Biochemist: The target is a thioredoxin domain-containing protein from Chlorellaceae, and the binder is a nanobody. Residues are numbered sequentially along each chain, not by an antibody scheme.
Target sequence: MSKVSQGCTGMFSKAAPSADVTKLKPGIALPHVTLPTTEGGRVEVGAPTGRWQLVVVYRGKHDPVCVTYLAALQHLMREFEDLSCDVVAVSADTRGKACSFVDDLRGAVLAVSPDTRAGRIGFKVAYGINEEQMRRWGLYVSKPLGPEESITVFSEPALFLVNPAGLLHVLSYSNASFARPDLKQIAQGIKMIQDRKQPIRGTFY
Starting nanobody: QVQLVESGGGLVQAGGSLRLSCAASGFIRSDAPYYWYRQAPGKEREWVAAIIPLFNFIEYADSVKGRFTISRDNAKNTVYLQMNSLKPEDTAVYYCYVWNGKQYWGQGTQVTVSA

Structure prediction before any mutation:
Amino acid sequence: MSKVSQGCTGMFSKAAPSADVTKLKPGIALPHVTLPTTEGGRVEVGAPTGRWQLVVVYRGKHDPVCVTYLAALQHLMREFEDLSCDVVAVSADTRGKACSFVDDLRGAVLAVSPDTRAGRIGFKVAYGINEEQMRRWGLYVSKPLGPEESITVFSEPALFLVNPAGLLHVLSYSNASFARPDLKQIAQGIKMIQDRKQPIRGTFY
Amino acid sequence: QVQLVESGGGLVQAGGSLRLSCAASGFIRSDAPYYWYRQAPGKEREWVAAIIPLFNFIEYADSVKGRFTISRDNAKNTVYLQMNSLKPEDTAVYYCYVWNGKQYWGQGTQVTVSA
């Protein structure tokens, strides 16, 4: 009888999360970060540049659905280029995992082409976003279910469209690998926003 | 092991139609992307169409857009390429390809479009 009482103090007895992490709102600046990329060098995410920036946060190398989703993104890169929209994918992966992810992605989309141009991914793959930065972005952060998934915390999916002034024009958060925005509709929506000079919505409090 | 078998190729006159099939066997993730590629004699293999079932994503190469349709029959674990308004330029070996943790290719099926 005493064993059952003591065994009932597991994680289900704990209250709400210990950290108060606020989701970002439309119209504020995406907190600026500088991250290394798989091609070498670094990328500035969230900085105002005079161009649009699509930021696609993915779970990491451990989730093969991320490869599938970013394969769709690669097929749409000409549309984003025509929109003068830079594209960056972001994860908490180490350099090794991020480079391995890019290898998987090339296999998923570009096939084994001897043409070196056909072997390039058309968007930057940034890695190493840390827990503090993920929380500043309001990302849902998960602990790995086990070492096969990951050895460190990682972000659930998110998408940010940053306008030329560095402000969040569109944002989406998800807590499920299969629940992500339709990238073709995102590209079409960016064109509509630009053509009609549509203001940032969702800003009335 | 994953195996892909293409069928449905053949000889057809310009303006005609063919439907290619790619039957997959072995374990394939439900979200795996499927592709059709083609290779004409003396040319590099080129992408033709993509389907990613989980995201309901479908895309085509510009040279076939509006004429070709990719689809999947979940019950038969088979991907199709419906090719309409065929042109002599469509003459090639057509390959089915799936990414399922690594690359899997079919052996190809010949499509010949006569003038």
Every structure, contact and outcome we discuss is computed; none has been measured. The first design joins two edits, P33→V in CDR1 + I52→V in CDR2. In the baseline, P33 only grazes the target's T68 and A108, while I52 packs against the target's T68 and A72. What happens?

Structural biologist: Computed binding goes down, so the baseline stays as it was. The model doesn't settle on a placement for this variant, so no new contacts can be read. Valine is smaller than isoleucine and may fill the space by T68 and A72 less well, but the two edits can't be separated here.

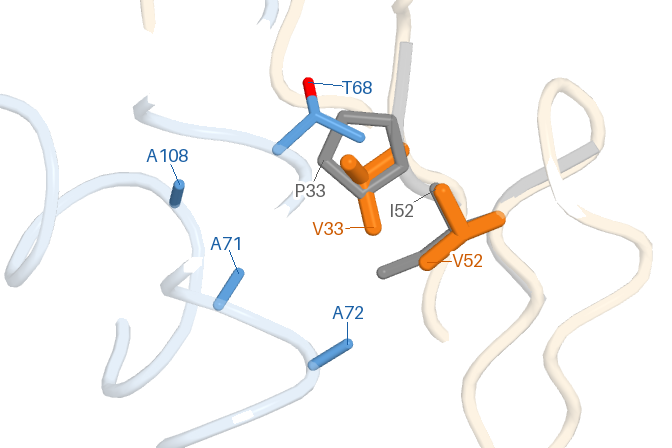
P33→V and I52→V near target residues T68, A71, A72 and A108, with old side chains gray, new ones orange and the target blue. The close-ups each come from a single predicted structure, whose polar contacts are dashed; the text counts only contacts that most of the models share.

Biochemist: Now CDR3, with Y97→S + W99→E. Y97's side chain hydrogen-bonds to the backbone of the target's G107, and W99 packs on the target's D104, G107 and A108. How does this pair fare?

Structural biologist: It is less likely to bind, by the model, and the baseline is kept. Again there is no dependable pose. Two aromatic rings are gone, and E99 would bring a negative charge towards the target's D104, also negative. Either change could plausibly hurt; the result doesn't say which does.

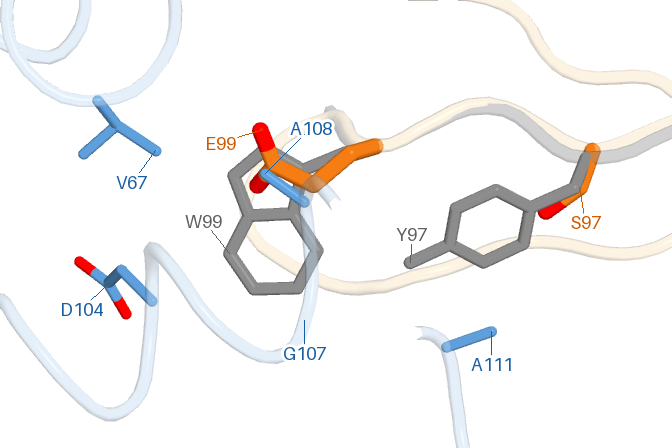
Y97→S and W99→E near target residues V67, D104, G107, A108 and A111.

Biochemist: Next is a single edit in CDR1, R29→Y. The arginine lies against the target's P64 and hydrogen-bonds to the target's T68. Does tyrosine serve there?

Structural biologist: The model rates it as a weaker binder than the baseline, which is retained. The variant's pose is too uncertain to show what Y29 touches. Tyrosine lacks arginine's charge, but the contacts don't establish why that would matter.

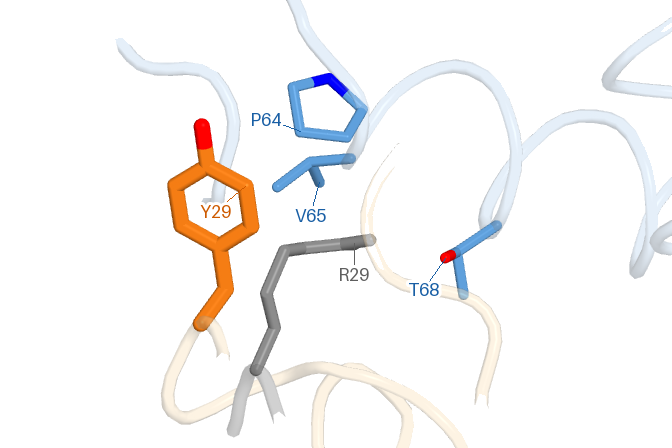
R29→Y near target residues P64, V65 and T68.

Biochemist: Another pair: L54→F in CDR2 + Q103→K in CDR3. L54 packs on the target's V65, and Q103 on the target's G107.

Structural biologist: Computed binding goes up, and both edits are carried into the new baseline. F54 keeps V65 and adds the target's F178, whereas K103 makes only light contact with the target's G107 and L110. The larger aromatic side chain may help by covering more nonpolar surface, though the pair was scored together and the credit can't be assigned.

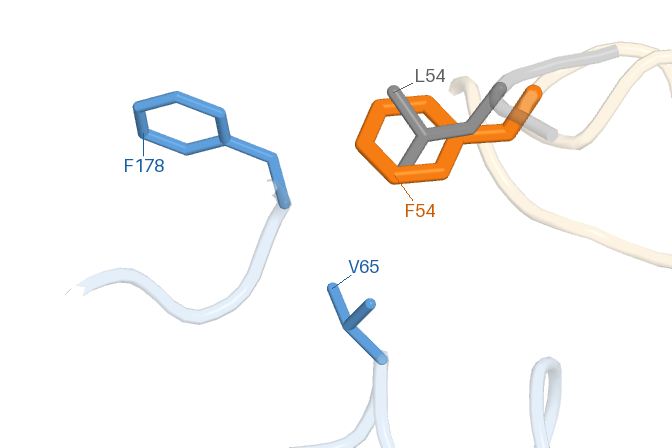
L54→F near target residues V65 and F178.

Biochemist: On that baseline, take Y97→N. The tyrosine still hydrogen-bonds through its side chain to G107's backbone on the target, and it now packs on the target's L110 too. Asparagine is also polar. Is that enough?

Structural biologist: Not by the model: computed binding drops sharply, and Y97 stays. No reliable pose emerges. Asparagine is smaller and has no aromatic ring, so it probably can't replace the packing on L110, even if some polar contact were possible.

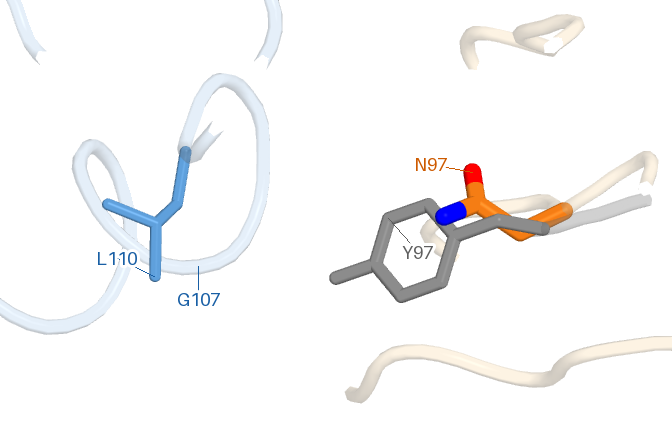
Y97→N near target residues G107 and L110.

Biochemist: E59→R, in CDR2, reverses a charge. In the baseline, E59 sits near the target's E79, a like charge. In the starting design it also formed a salt bridge with the target's K184. Which neighbour matters more?

Structural biologist: The design is much less likely to bind, by the model, so E59 remains. With no trustworthy pose, the cause stays open. Arginine should suit E79, but it would also put a positive charge near K184, and that may be the greater cost.

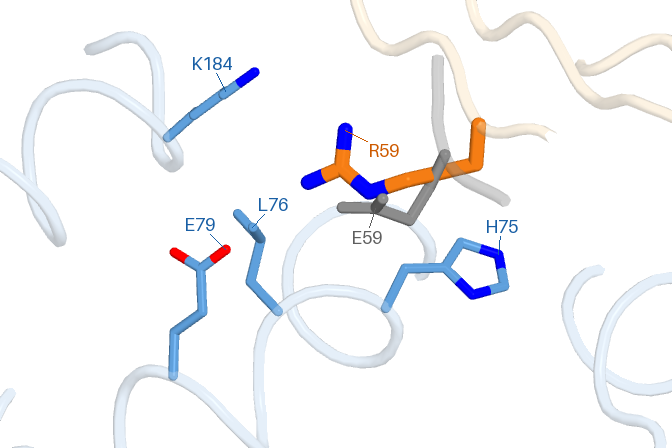
E59→R near target residues H75, L76, E79 and K184.

Biochemist: Beside it is I58→D. I58 meets the target's K184 through a backbone hydrogen bond. What does an acidic side chain do?

Structural biologist: Computed binding is about level with the baseline, and I58 is kept. D58 retains the backbone hydrogen bond and adds a salt bridge with K184. The charges match, yet the extra contact brings no clear predicted gain. Perhaps it is offset by the loss of a nonpolar side chain.

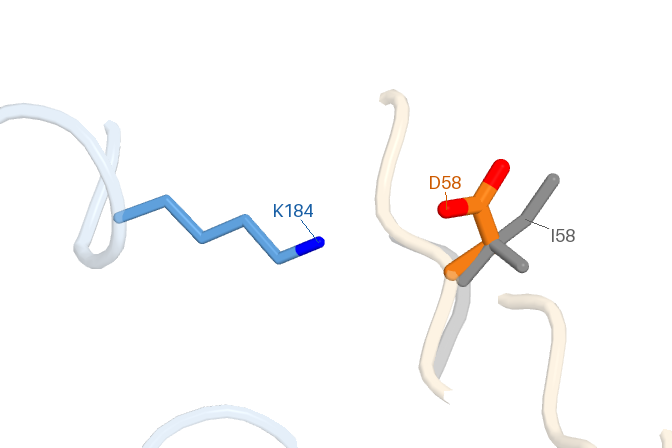
I58→D near target residue K184.

Biochemist: Back to CDR1 for P33→L. The proline makes only slight contact with the target's T68 and A108.

Structural biologist: Computed binding rises by a wide margin, and L33 joins the baseline. It packs firmly on T68. Elsewhere, D31 loses a hydrogen bond to T68 and I52 loses its packing there. A larger nonpolar side chain probably suits this spot well enough to outweigh those losses.

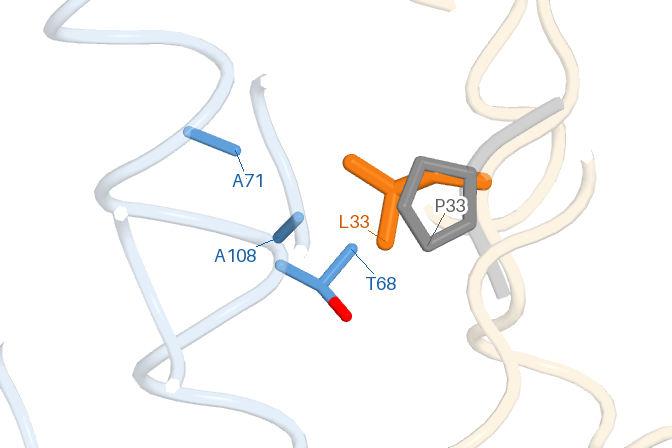
P33→L near target residues T68, A71 and A108.

Biochemist: Position 58 again, this time I58→P. The isoleucine's contact is still the backbone hydrogen bond to the target's K184.

Structural biologist: This one falls far below the baseline, which is unchanged. The binder shifts on the target, and P58 has no lasting contact. D31, I52 and F54 pick up some new contacts, but Y35 no longer packs on the target's A108, nor F54 on the target's F178. Losing the backbone bond to K184 may contribute.

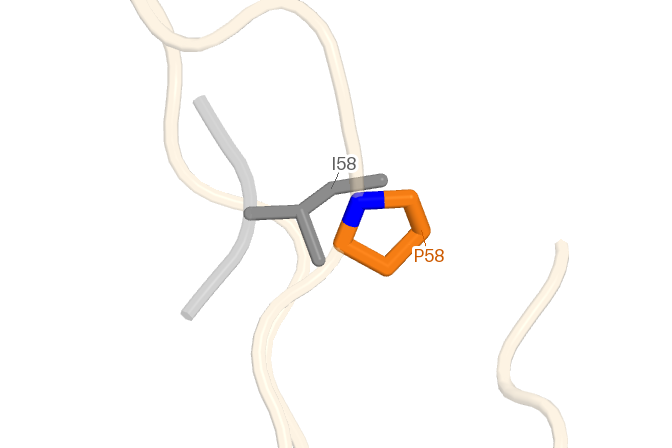
I58→P, with no target residue close enough to be drawn.

Biochemist: Consider I52→F in CDR2. In the current baseline, I52 packs only on the target's A72.

Structural biologist: The model favors it over the baseline, and F52 is carried forward. The phenylalanine reaches T68, A71, A72 and H75 on the target. D31 also packs on the target's P64, and R45's backbone hydrogen-bonds to the target's R117. The simplest inference is that a larger aromatic side chain covers more of this surface.

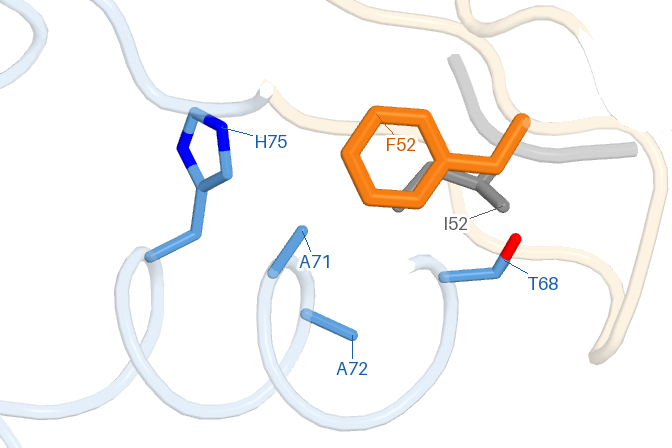
I52→F near target residues T68, A71, A72 and H75.

Biochemist: Two aromatics become isoleucine in F57→I + W99→I. F57, in CDR2, packs on the target's A72, H75, L76 and K184; W99, in CDR3, on its D104, G107 and A108.

Structural biologist: Computed binding goes down steeply, and both aromatics stay. No confident placement is found. Isoleucine is nonpolar but smaller and not aromatic, so lost coverage is a fair guess. How the damage divides between the two positions is unknown from this design.

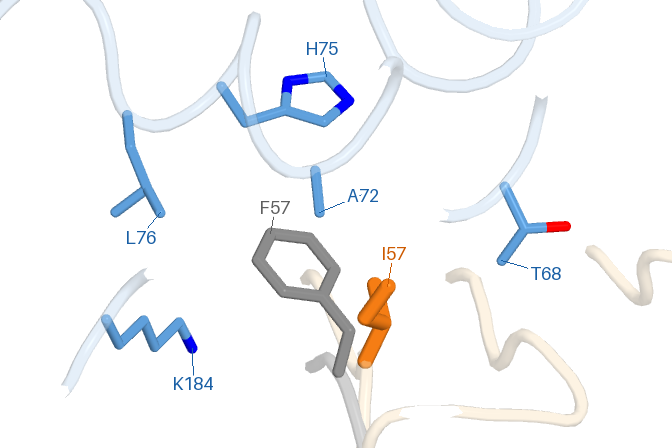
F57→I near target residues T68, A72, H75, L76 and K184.

Biochemist: F52→I + K103→R returns isoleucine to position 52 and swaps one positive side chain for another in CDR3. F52 has the four contacts you just described, and K103 now packs on the target's L110.

Structural biologist: It is less likely to bind than the baseline, by the model, so neither edit is kept. I52 touches only A72, and R103 just skims G107 and L110. The contacts of D31 with P64 and R45 with R117 vanish as well. The smaller side chain at 52 fits the loss, but arginine's share is unresolved.

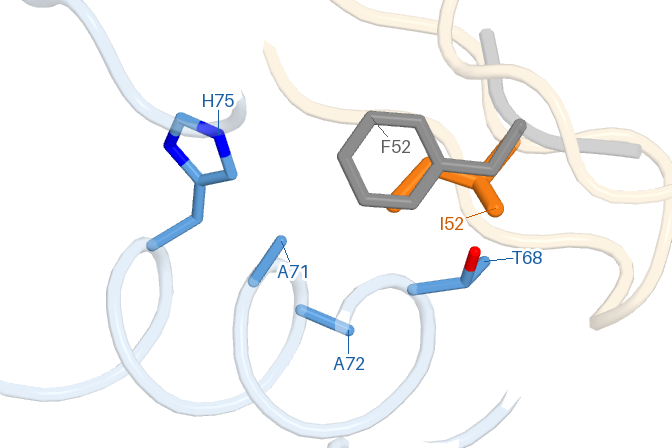
F52→I near target residues T68, A71, A72 and H75.

Biochemist: Y97→G removes the whole side chain that bonds to G107's backbone and packs on L110.

Structural biologist: The predicted loss is large, and Y97 stays. G97 holds no steady contact. Y35 gives up its hydrogen bonds to the target's H75 and A108 backbone; new contacts by L33, Y35 and W47 with the target's A111 and V112 don't compensate. Without a side chain, glycine can't supply what the tyrosine did.

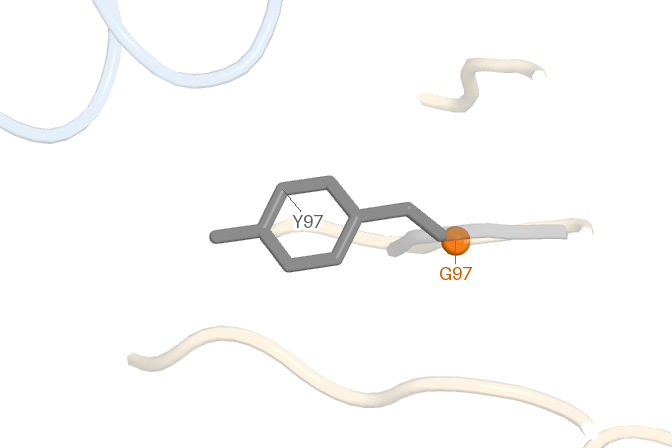
Y97→G, with the old binder laid onto the new pose and no target residue close enough to be drawn.

Biochemist: The next design is F55→M + Y97→F. F55, in CDR2, packs on the target's V65, T68, Y69, F178 and R180. At 97, the aromatic ring stays but the hydroxyl goes.

Structural biologist: Computed binding falls heavily, leaving the baseline in place. M55 keeps T68 and Y69 and gains A72, but loses V65, F178 and R180. F97 barely meets G107 and A108, and its hydrogen bond is gone, as expected without the hydroxyl. Both changes may hurt; they aren't isolated.

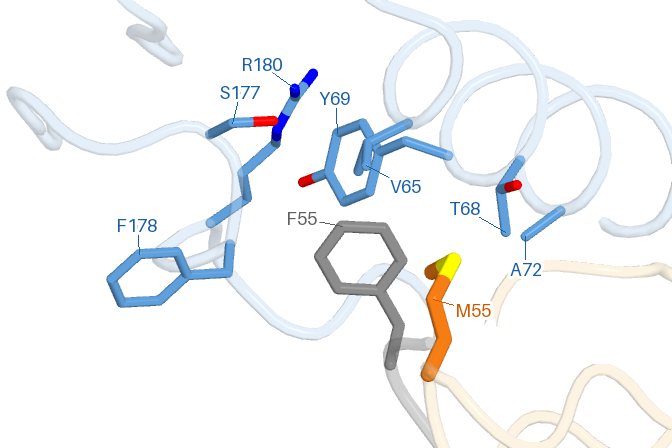
F55→M near target residues V65, T68, Y69, A72, S177, F178 and R180.

Biochemist: D31→N + F54→V touches CDR1 and CDR2. D31 packs on the target's P64, and F54 on the target's V65 and T68.

Structural biologist: There is little to choose between this design and the baseline, by the model, so the baseline stands. N31 still packs on P64 and adds hydrogen bonds to P64's backbone and, through its own backbone, to T68. V54 has only faint contact with V65 and T68. Gains at 31 may balance losses at 54, but that is a guess.

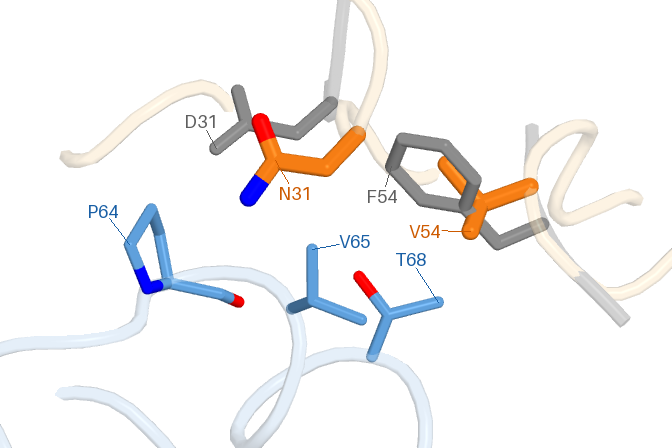
D31→N and F54→V near target residues P64, V65 and T68.

Biochemist: What about K103→P in CDR3, where the lysine packs on the target's L110?

Structural biologist: Computed binding goes down by a large amount, and K103 is retained. P103 has no stable contact, and contacts by D31, E44 and R45 with the target's P64 and R117 disappear too. Proline is shorter and uncharged, so it probably can't cover L110 as lysine's long chain does.

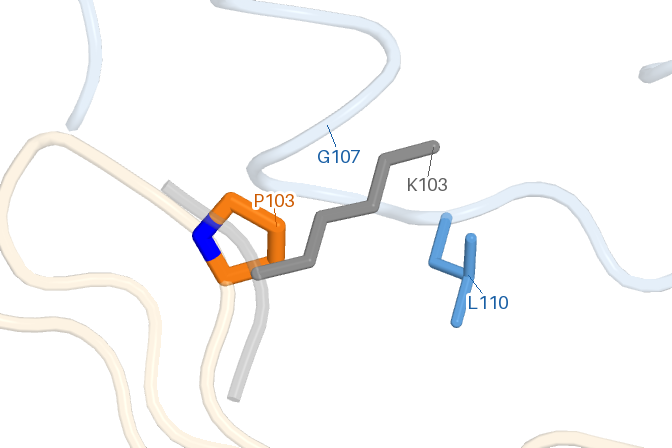
K103→P near target residues G107 and L110.

Biochemist: Then F57→I by itself, with W99 intact. F57 still packs on A72, H75, L76 and K184.

Structural biologist: The model puts it far behind the baseline, so F57 stays. I57 keeps A72 and L76 but loses H75 and K184. R29 and D31 gain contacts with P64 and T68, while E44's salt bridge with R117 is lost. This isolates position 57: its smaller, non-aromatic replacement is costly on its own.

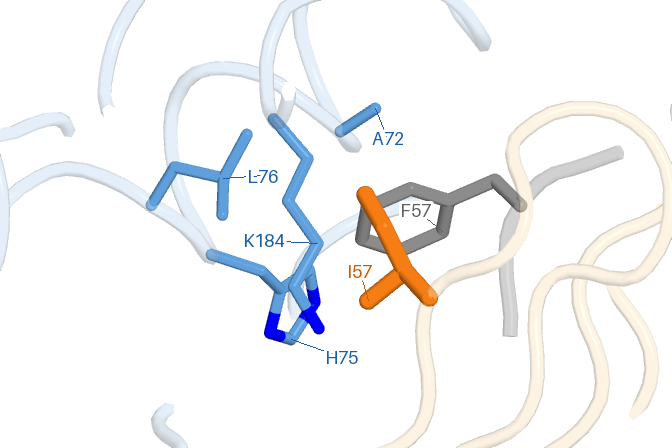
F57→I near target residues A72, H75, L76 and K184.

Biochemist: And L33→E, in CDR1? L33 packs on the target's T68 and A108.

Structural biologist: It is much less likely to bind, by the model, and L33 remains. No dependable pose is available. A charged side chain is probably a poor match for a spot where a nonpolar one packs well.

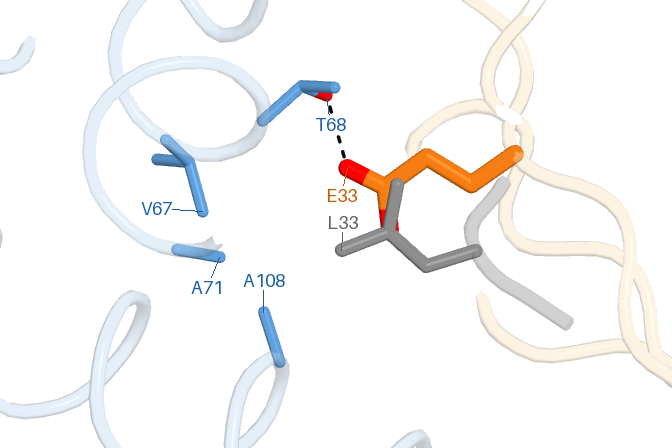
L33→E near target residues V67, T68, A71 and A108.

Biochemist: So which design stands as the overall best?

Structural biologist: The baseline carrying P33→L, I52→F, L54→F and Q103→K. Its computed binding is far better than the starting design's, and its predicted interface is confident.
Final nanobody: QVQLVESGGGLVQAGGSLRLSCAASGFIRSDALYYWYRQAPGKEREWVAAIFPFFNFIEYADSVKGRFTISRDNAKNTVYLQMNSLKPEDTAVYYCYVWNGKKYWGQGTQVTVSA

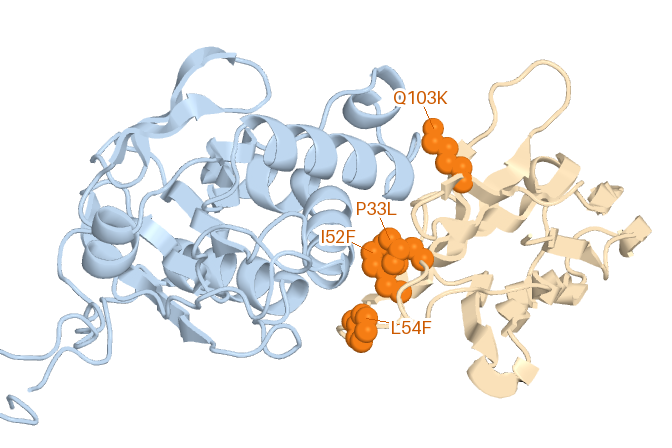
The whole final complex, with the target pale blue, the binder pale orange and the side chains that differ from the start as orange spheres.

Biochemist: What does this target want from a binder?

Structural biologist: The predictions favor a broad nonpolar, largely aromatic surface from CDR1 and CDR2. Position 33 favors leucine over proline and disfavors glutamate. Position 52 favors phenylalanine, which spreads over T68, A71, A72 and H75. Position 57 needs its phenylalanine; isoleucine is costly even alone. F55 has wide contacts, but methionine there was tried only alongside a change at 97. Position 54 looks more forgiving, since valine, paired with D31→N, roughly held level.

Biochemist: And the polar and CDR3 positions?

Structural biologist: Keep tyrosine at 97, where it combines a hydrogen bond to G107's backbone with packing on L110; asparagine and glycine each fail badly in the model. W99 looks valuable, though it was changed only in pairs. At 103, lysine is favored over proline, while arginine remains unresolved. Near K184, keep E59 rather than arginine, and avoid proline at 58, where isoleucine and aspartate score alike. R29 is favored over tyrosine, for reasons the contacts leave unclear. Above all, the predictions warn against shrinking the aromatics at 52 and 57 or putting a negative charge at 33.